Q: A lysine on one of the target's helices sits among several loops of the binder. What are the two molecules?

A: The target is the bacterial enamine deaminase RidA, and the binder is an antibody Fv, numbered sequentially along each chain. All structures and binding outcomes here are computational predictions, and none comes from an assay.

Target: MYRVAGNNQVLYTPVVAVQTGDHVHIYVSGRTSRLLDGSLAGEGDMRAQLRLTCENVGKALAGVGATFADVVRTNTYATDLDAYYRCVDERAKFFTDPLPTSTVVGVTRLAMPGMLVEIEVEAIIEPERLRVEG

Starting binder: VH: EVQLVESGGGLVQPGGSLRLSCAASGYTFSDHLINWVRQAPGKGLEWVGWIFPKYGNKTYAADFKRRFTFSLDTSKSTAYLQMNSLRAEDTAVYYCAKDYYTEDESSNALDVWGQGTLVTVSS VL: DIQMTQSPSSLSASVGDRVTITCSASQDIYDVLNWYQQKPGKAPKVLIYFADKLMSGVPSRFSGSGSGTDFTLTISSLQPEDFATYYCQQDYGTKSTFGQGTKVEIK

A model of the two together, with the target as the first chain:
């Protein structure tokens, strides 16, 4: 089992990778449009937040040797589903064939004021592709 | 100046193969989708698909999925369209085009196009 | 796949006329629709994105409207350089589709 260390005092692990036989299952904690300094980018702008959220998912995957093509499951949480669905072309740039399984639900609020969308993912890769620091 | 230049078109027999190139300059290649769009003589525009250079992911229109493949050479800021098992109906001008993405806007609208390269599939 | 149907397929108009072109989607695409102009022998040029946003450098006589399934491109006062073929394109979801085109001809 491999755990990616957080950059700050966190209540959760950003990425966990678990090897079972000849597969590695990767769990990525929910990503948002949060920048490295903890501030939120794209306030009031679902399209900007969705793109940045997907880019942050990509960074988390790349950090362990995975790509978007390895993603098998997404869960998406949005504060305004109509605004989200107006912007799904942004998501479609990242999650392409073979498409992952997907759940999208509306929520009252996310963990930080101004967060409009959050995406968590699971991916599966071959063990030889796994990158670990440590 | 943002510029896209297609090359590699020509005459090819049915069943043949051809690789088109799309050389990009004047912008950050990795940040923008490269779309391929074709137009048969006297006909409308037909979307072939796109590739996202930053991540390598791709989407194809259903009709091209088996016969056409996108690839990249990021060191040359160049996208490729490999066409196999060519048919007469593949005769068209092939364009590459980039999406509209700025500090203020993100859209899939195709704001810069190449001049196109003609592919003729004829026996 | 989302089908895009343009109407009319062609029209004839005089300089100064108001021209309207419509585009219908087979399902809801919200406002994720672009309009392009193409002149013979040239690559297409984008006019409008997100149904009603004018691309920089495009004359203000062009406007777009609509959302959901029905969209309209309007040229308020047709100029000689506007005789061209116009295409709508949906970008909703994973795959894109163009309409069949509308040819605007001199009357």
């Amino acid at each position: 089992m491999y755990r990616v260390a957080g950059n700050n005092q966190v209540l959760y692990t950003p990425v966990v990778a678990v090897q079972t036989g000849d597969h590695v299952h990767i769990y990525v904690s929910g990503r948002t449009s949060r920048l490295l300094d903890g501030s939120l980018a794209g306030e009031g702008d679902m399209r900007a937040q969705l793109r940045l959220t997907c880019e942050n998912v990509g960074k988390a995957l790349a950090g362990v040797g995975a790509t978007f093509a390895d993603v098998v499951r997404t869960n998406t949480y949005a504060t305004d589903l109509d605004a989200y669905y107006r912007c799904v072309d942004e998501r479609a740039k990242f999650f392409t064939d073979p498409l992952p399984t997907s759940t999208v639900v509306g929520v009252t609020r996310l963990a930080m004021p101004g967060m409009l969308v959050e995406i968590e993912v699971e991916a599966i890769i071959e063990p030889e592709r796994l990158r670990v620091e440590g | 100046e943002v510029q896209l230049v297609e090359s590699g078109g020509g005459l090819v027999q049915p069943g043949g193969s051809l690789r088109l190139s799309c050389a990009a300059s004047g912008y950050t290649f990795s940040d923008h989708l490269i779309n391929w769009v074709r137009q048969a003589p006297g006909k409308g525009l037909e979307w072939v698909g796109w590739i996202f250079p930053k991540y390598g992911n791709k989407t194809y229109a259903a009709d091209f999925k088996r016969r056409f493949t996108f690839s990249l050479d990021t060191s040359k800021s160049t996208a490729y369209l490999q066409m196999n098992s060519l048919r007469a109906e593949d005769t068209a001008v092939y364009y590459c085009a980039k999406d509209y993405y700025t500090e203020d806007e993100s859209s899939n609208a195709l704001d810069v196009w190449g001049q196109g390269t003609l592919v003729t599939v004829s026996s | 796949d989302i089908q895009m149907t343009q109407s009319p397929s062609s029209l004839s108009a005089s300089v100064g006329d108001r021209v309207t072109i419509t585009c219908s989607a087979s399902q809801d695409i919200y406002d994720v629709l672009n309009w392009y102009q193409q002149k013979p022998g040239k690559a297409p040029k984008v006019l409008i994105y997100f149904a009603d946003k004018l691309m920089s450098g495009v004359p203000s006589r062009f406007s777009g409207s609509g959302s959901g399934t029905d969209f309209t491109l309007t040229i308020s006062s047709l100029q000689p350089e506007d005789f061209a073929t116009y295409y709508c394109q949906q970008d909703y979801g994973t795959k894109s589709t163009f309409g069949q085109g509308t040819k605007v001809e001199i009357k």

The lysine is target K93, met by VH L33, W50, F52 and N108. Below, binder residues carry VH or VL and the rest belong to the target. Each round is compared with the parent, the best design so far.

Q: Does VH Y101→A make this a weaker binder?

A: Yes, far weaker in the prediction. The CDR-H3 tyrosine lies against target R51, and with alanine no reliable pose emerges. A methyl group is probably too small to cover that arginine.

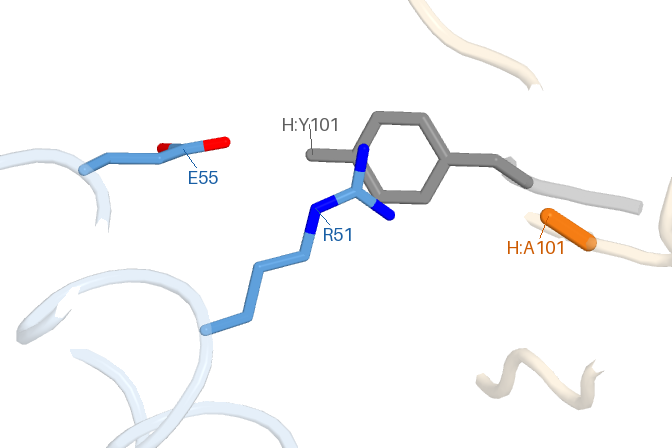
VH Y101→A near R51 and E55, with the old side chain gray, the new one orange and target residues blue. Dashes in these pictures mark polar contacts in a single prediction; some don't hold up in repeat predictions, and the text doesn't count them.

Q: Is the VL Y30→M variant worse than the parent?

A: Yes, it is predicted to be much worse. This CDR-L1 ring rests on Y85 and R86, while the methionine variant has no dependable placement. A flexible chain may be a poor substitute for a flat ring.

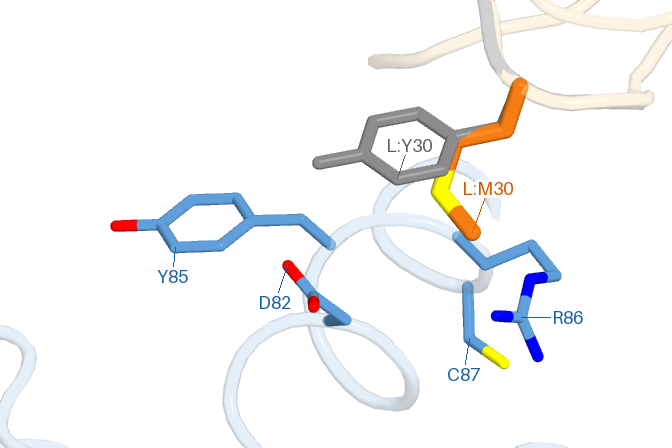
VL Y30→M laid onto the parent's pose, near Y85 and R86.

Q: Does VL Y30→I push affinity up or down?

A: Predicted affinity goes sharply down. Again the pose is uncertain, so there are no new contacts to compare. Hydrophobicity alone seems insufficient against Y85 and R86.

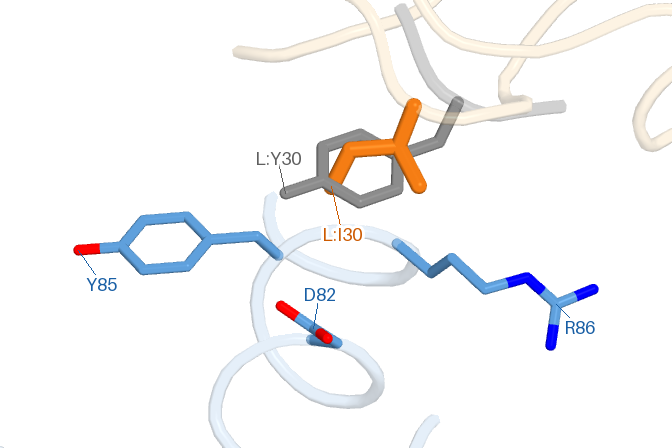
VL Y30→I beside Y85 and R86.

Q: Does VH N108→Y weaken binding?

A: No, modelled binding is far stronger. The CDR-H3 asparagine hydrogen-bonds to K93, whereas tyrosine lies against E90 and K93 and hydrogen-bonds to R51 and E90. VL D91 gains a salt bridge with K93, and VL Y92 a hydrogen bond to the Y85 backbone. The larger side chain plausibly fills the site better, outweighing the lost bonds from VH D31 to R51 and VH S106 to E90. This becomes the parent.

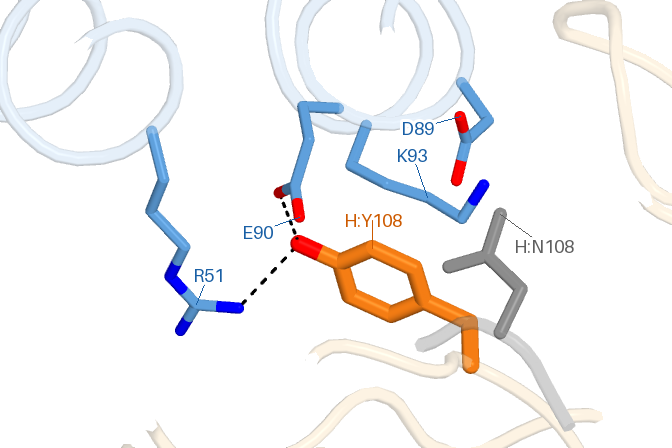
VH N108→Y among R51, D89, E90 and K93.

Q: Is the variant with VH W50→I, T59→Y and S106→Y worse than the parent?

A: Yes, far worse by prediction. VH W50 in CDR-H2 covers K93 and T96, but isoleucine only grazes K93. VH Y59 settles against T96 and D97, and VH Y106 adds A48 to the serine's contact with R47, while VL K95 loses a salt bridge to D97. Losing the tryptophan may be the cost, but no variant separates these mutations.

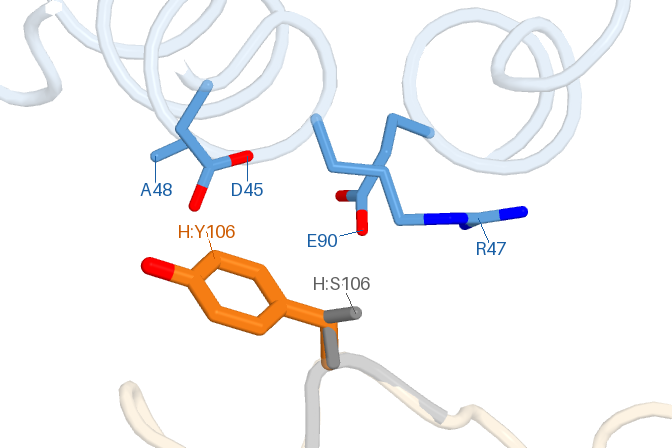
VH S106→Y near R47 and A48.

Q: Which way does VL Y92→F move affinity?

A: Down, as computed. The CDR-L3 ring still meets V88, but the hydrogen bond to the Y85 backbone disappears. The hydroxyl appears to do useful work.

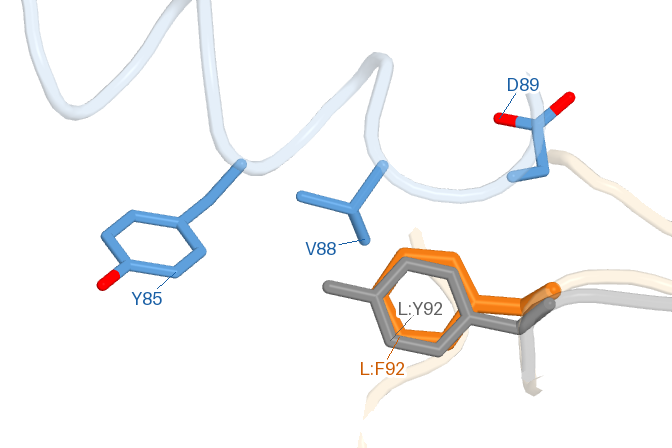
VL Y92→F beside Y85 and V88.

Q: Does VH Y55→F make a weaker binder?

A: No, a stronger one is predicted. This CDR-H2 ring keeps its contacts with E55, F68 and F94 and adds G58. A hydroxyl is costly to bury without a partner, so this largely nonpolar patch may prefer phenylalanine. The mutation is carried forward.

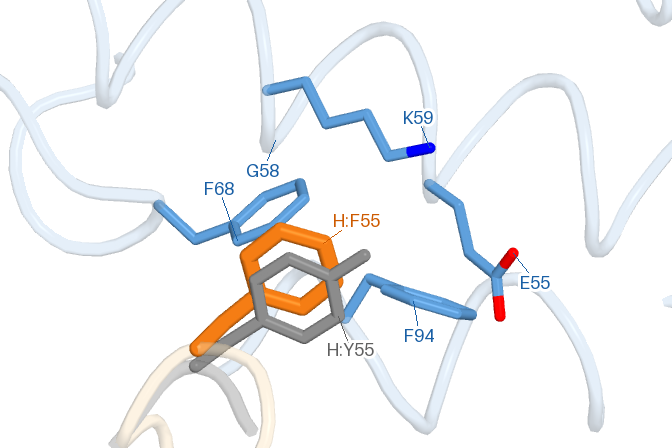
VH Y55→F among E55, G58, F68 and F94.

Q: Is the variant with VH Y101→F, VL D31→I and VL D91→E worse than the parent?

A: Yes, the prediction is much worse. VH F101 still lies on R51. VL D31 only brushes R47, and isoleucine finds no lasting contact. In CDR-L3, VL E91 keeps the charge but loses the salt bridge to K93, perhaps because its extra length misplaces the carboxylate. The blame cannot be divided among them.

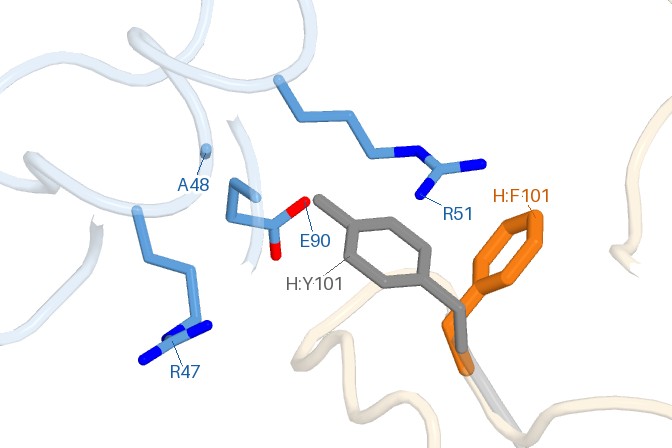
VH Y101→F near R47, R51 and E90.

Q: Do VH Y101→R, VH Y108→W and VL D91→F together send affinity up or down?

A: Up, in the prediction. VH W108 gives up the tyrosine's hydrogen bonds but spreads over D89, E90 and K93, bonding to the D89 backbone. VL F91 trades the salt bridge for packing on K93, and both its backbone and that of VL G93 hydrogen-bond to the lysine. Rings around the lysine's hydrocarbon stem, with backbone partners for its tip, may be the attraction.

VH R101 puts a positive charge near R51, while a similar repulsion from VH K54 disappears. No single mutation can take the credit, and all three enter the parent.

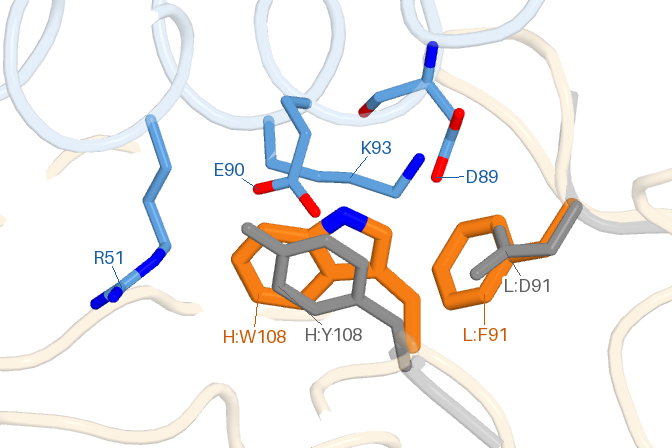
VH Y108→W and VL D91→F around D89, E90 and K93.

Q: Does VH F55→Y weaken this binder?

A: Yes, predicted binding is weaker. Tyrosine keeps G58, F68 and F94 but loses E55, and neighboring VH K54 loses its salt bridge to that glutamate. Phenylalanine is thus favored in both backgrounds, so the parent keeps it.

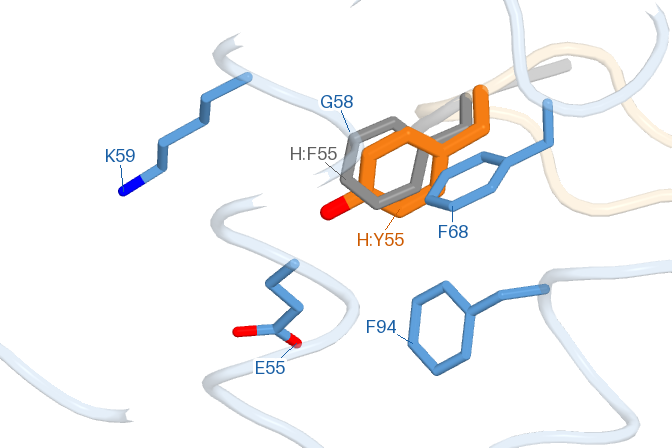
VH F55→Y among E55, G58, F68 and F94.

Q: Is the VH W108→N variant worse than the parent?

A: Yes, it is computed to be worse. Asparagine hardly reaches D89 and K93, and VL F91 and G93 lose their hold on the lysine. A new salt bridge from VH R101 to E55 and a bond from VH S106 to E90 do not compensate. The large ring seems to support the whole arrangement around K93.

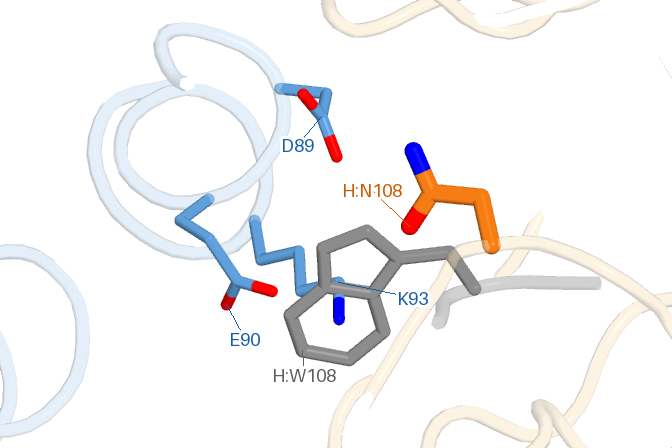
VH W108→N beside D89, E90 and K93.

Q: Does VL F50→E raise or lower affinity?

A: It lowers predicted affinity. The CDR-L2 phenylalanine lies against R47, and glutamate forms a salt bridge with it instead. Charged groups give up favorable hydration to pair, so the bridge may be worth less than the ring's contact.

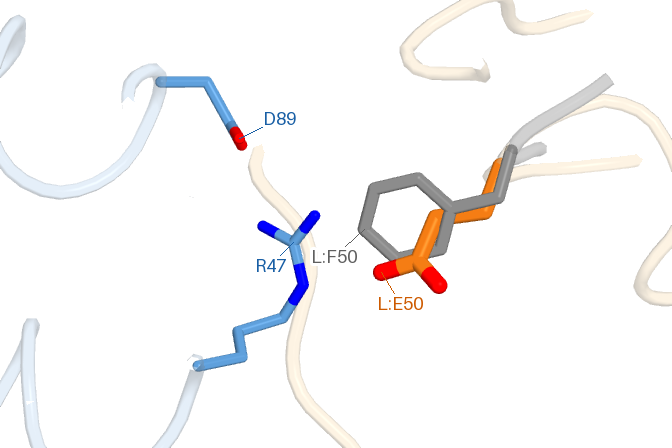
VL F50→E near R47 and D89.

Q: Do VH F52→Y, VH K58→H and VL F91→K make a weaker binder?

A: Yes, weaker as modelled. In CDR-H2, VH Y52 stays on F94 and adds a hydrogen bond to E55, and VH H58 turns a faint contact with T96 into a backbone hydrogen bond. VL K91, however, only skims D89, and the grip of VL F91 and G93 on K93 is gone. That loss is a plausible cause, though this round does not isolate it.

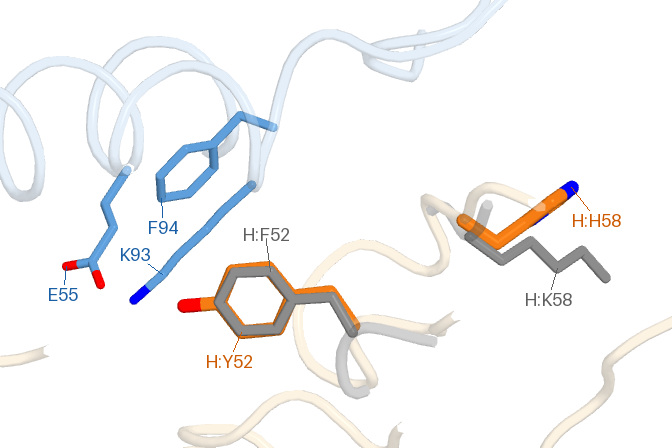
VH F52→Y and K58→H near E55, K93 and F94.

Q: Is the variant with VH N57→H, VL Y30→W and VL F50→W worse than the parent?

A: Yes, far worse in the prediction. In the parent, VH N57 in CDR-H2 hydrogen-bonds to the backbone of K93 and F94, VL Y30 covers Y85 and R86, and VL F50 covers R47. Each replacement is larger, so crowding is possible, but without a trustworthy pose the contacts cannot say.

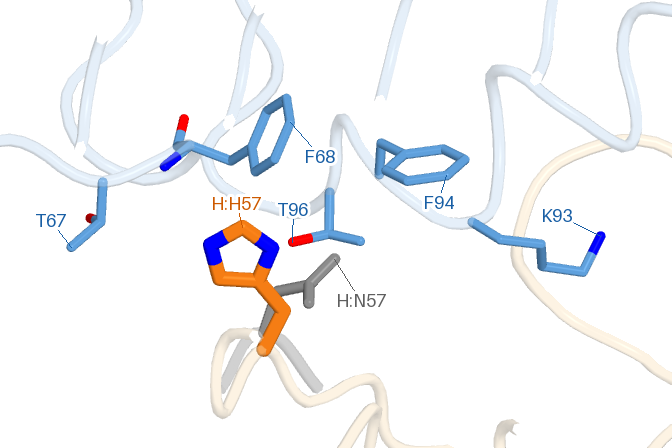
VH N57→H laid onto the parent's pose, near F68, K93, F94 and T96.

Q: Does VL Y30→L move affinity up or down?

A: Down, according to the model. Leucine keeps R86 but loses Y85, and VL Y92 loses its bond to the Y85 backbone. As with methionine and isoleucine, an aliphatic chain seems unable to replace the tyrosine.

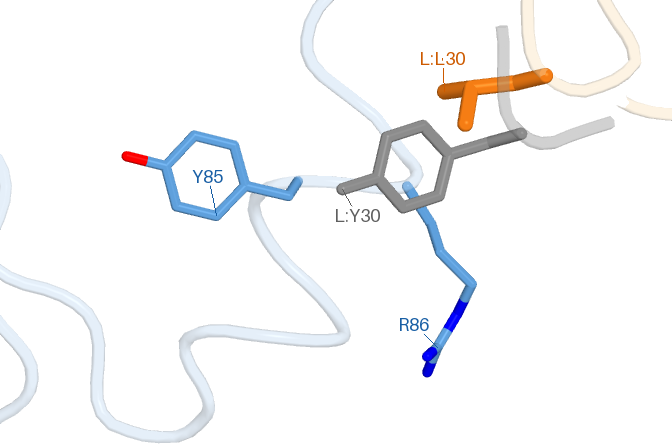
VL Y30→L beside Y85 and R86.

Q: Does VH F55→P weaken binding?

A: Yes, predicted binding is far weaker. Proline touches K93 but abandons E55, G58, F68 and F94, and the salt bridge from VH K54 to E55 goes too. It lacks the aromatic ring's reach and may also reshape the loop.

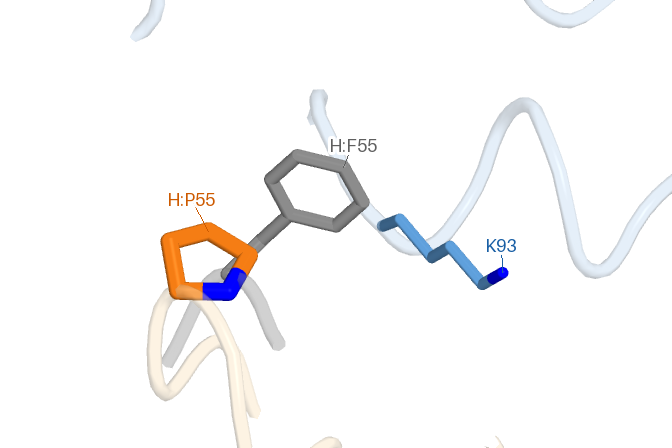
VH F55→P near K93, with the parent laid onto the new pose.

Q: Which design is best overall?

A: The one from round nine, predicted to bind far better than the start, with a confidently modelled interface. It differs by VH Y55→F, Y101→R and N108→W, and VL D91→F.

Final binder: VH: EVQLVESGGGLVQPGGSLRLSCAASGYTFSDHLINWVRQAPGKGLEWVGWIFPKFGNKTYAADFKRRFTFSLDTSKSTAYLQMNSLRAEDTAVYYCAKDYRTEDESSWALDVWGQGTLVTVSS VL: DIQMTQSPSSLSASVGDRVTITCSASQDIYDVLNWYQQKPGKAPKVLIYFADKLMSGVPSRFSGSGSGTDFTLTISSLQPEDFATYYCQQFYGTKSTFGQGTKVEIK

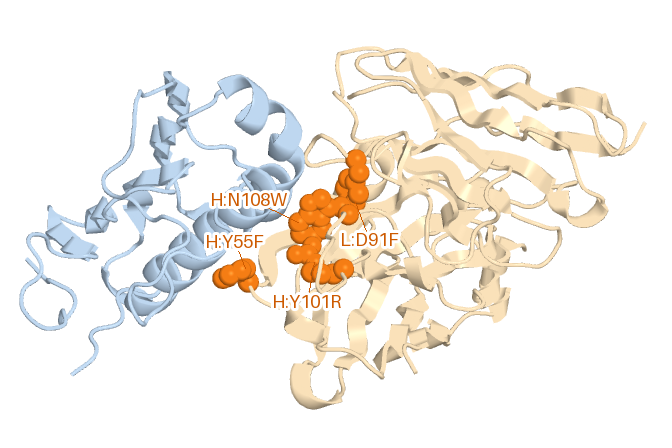
The final complex, with the target pale blue, the binder pale orange and side chains that differ from the start as orange spheres.

Q: What does this target want from a binder?

A: The predictions favor enclosing K93 with large nonpolar side chains and backbone hydrogen bonds. A big aromatic at VH 108 has the clearest support. VH W50 and VL F91 also cover the lysine, and VH N57 binds its backbone, though these change only alongside other mutations.

Around that core, they favor phenylalanine at VH 55 against F68 and F94, tyrosine at VL 30 over Y85 and R86, tyrosine at VL 92 for its bond to the Y85 backbone, and phenylalanine at VL 50 on R47. VH 101 seems to need a sizeable side chain, although arginine's own benefit is unproven.

They disfavor replacing these rings with small or aliphatic residues, adding a hydroxyl at VH 55, removing the one at VL 92, and trading the ring on R47 for a salt bridge.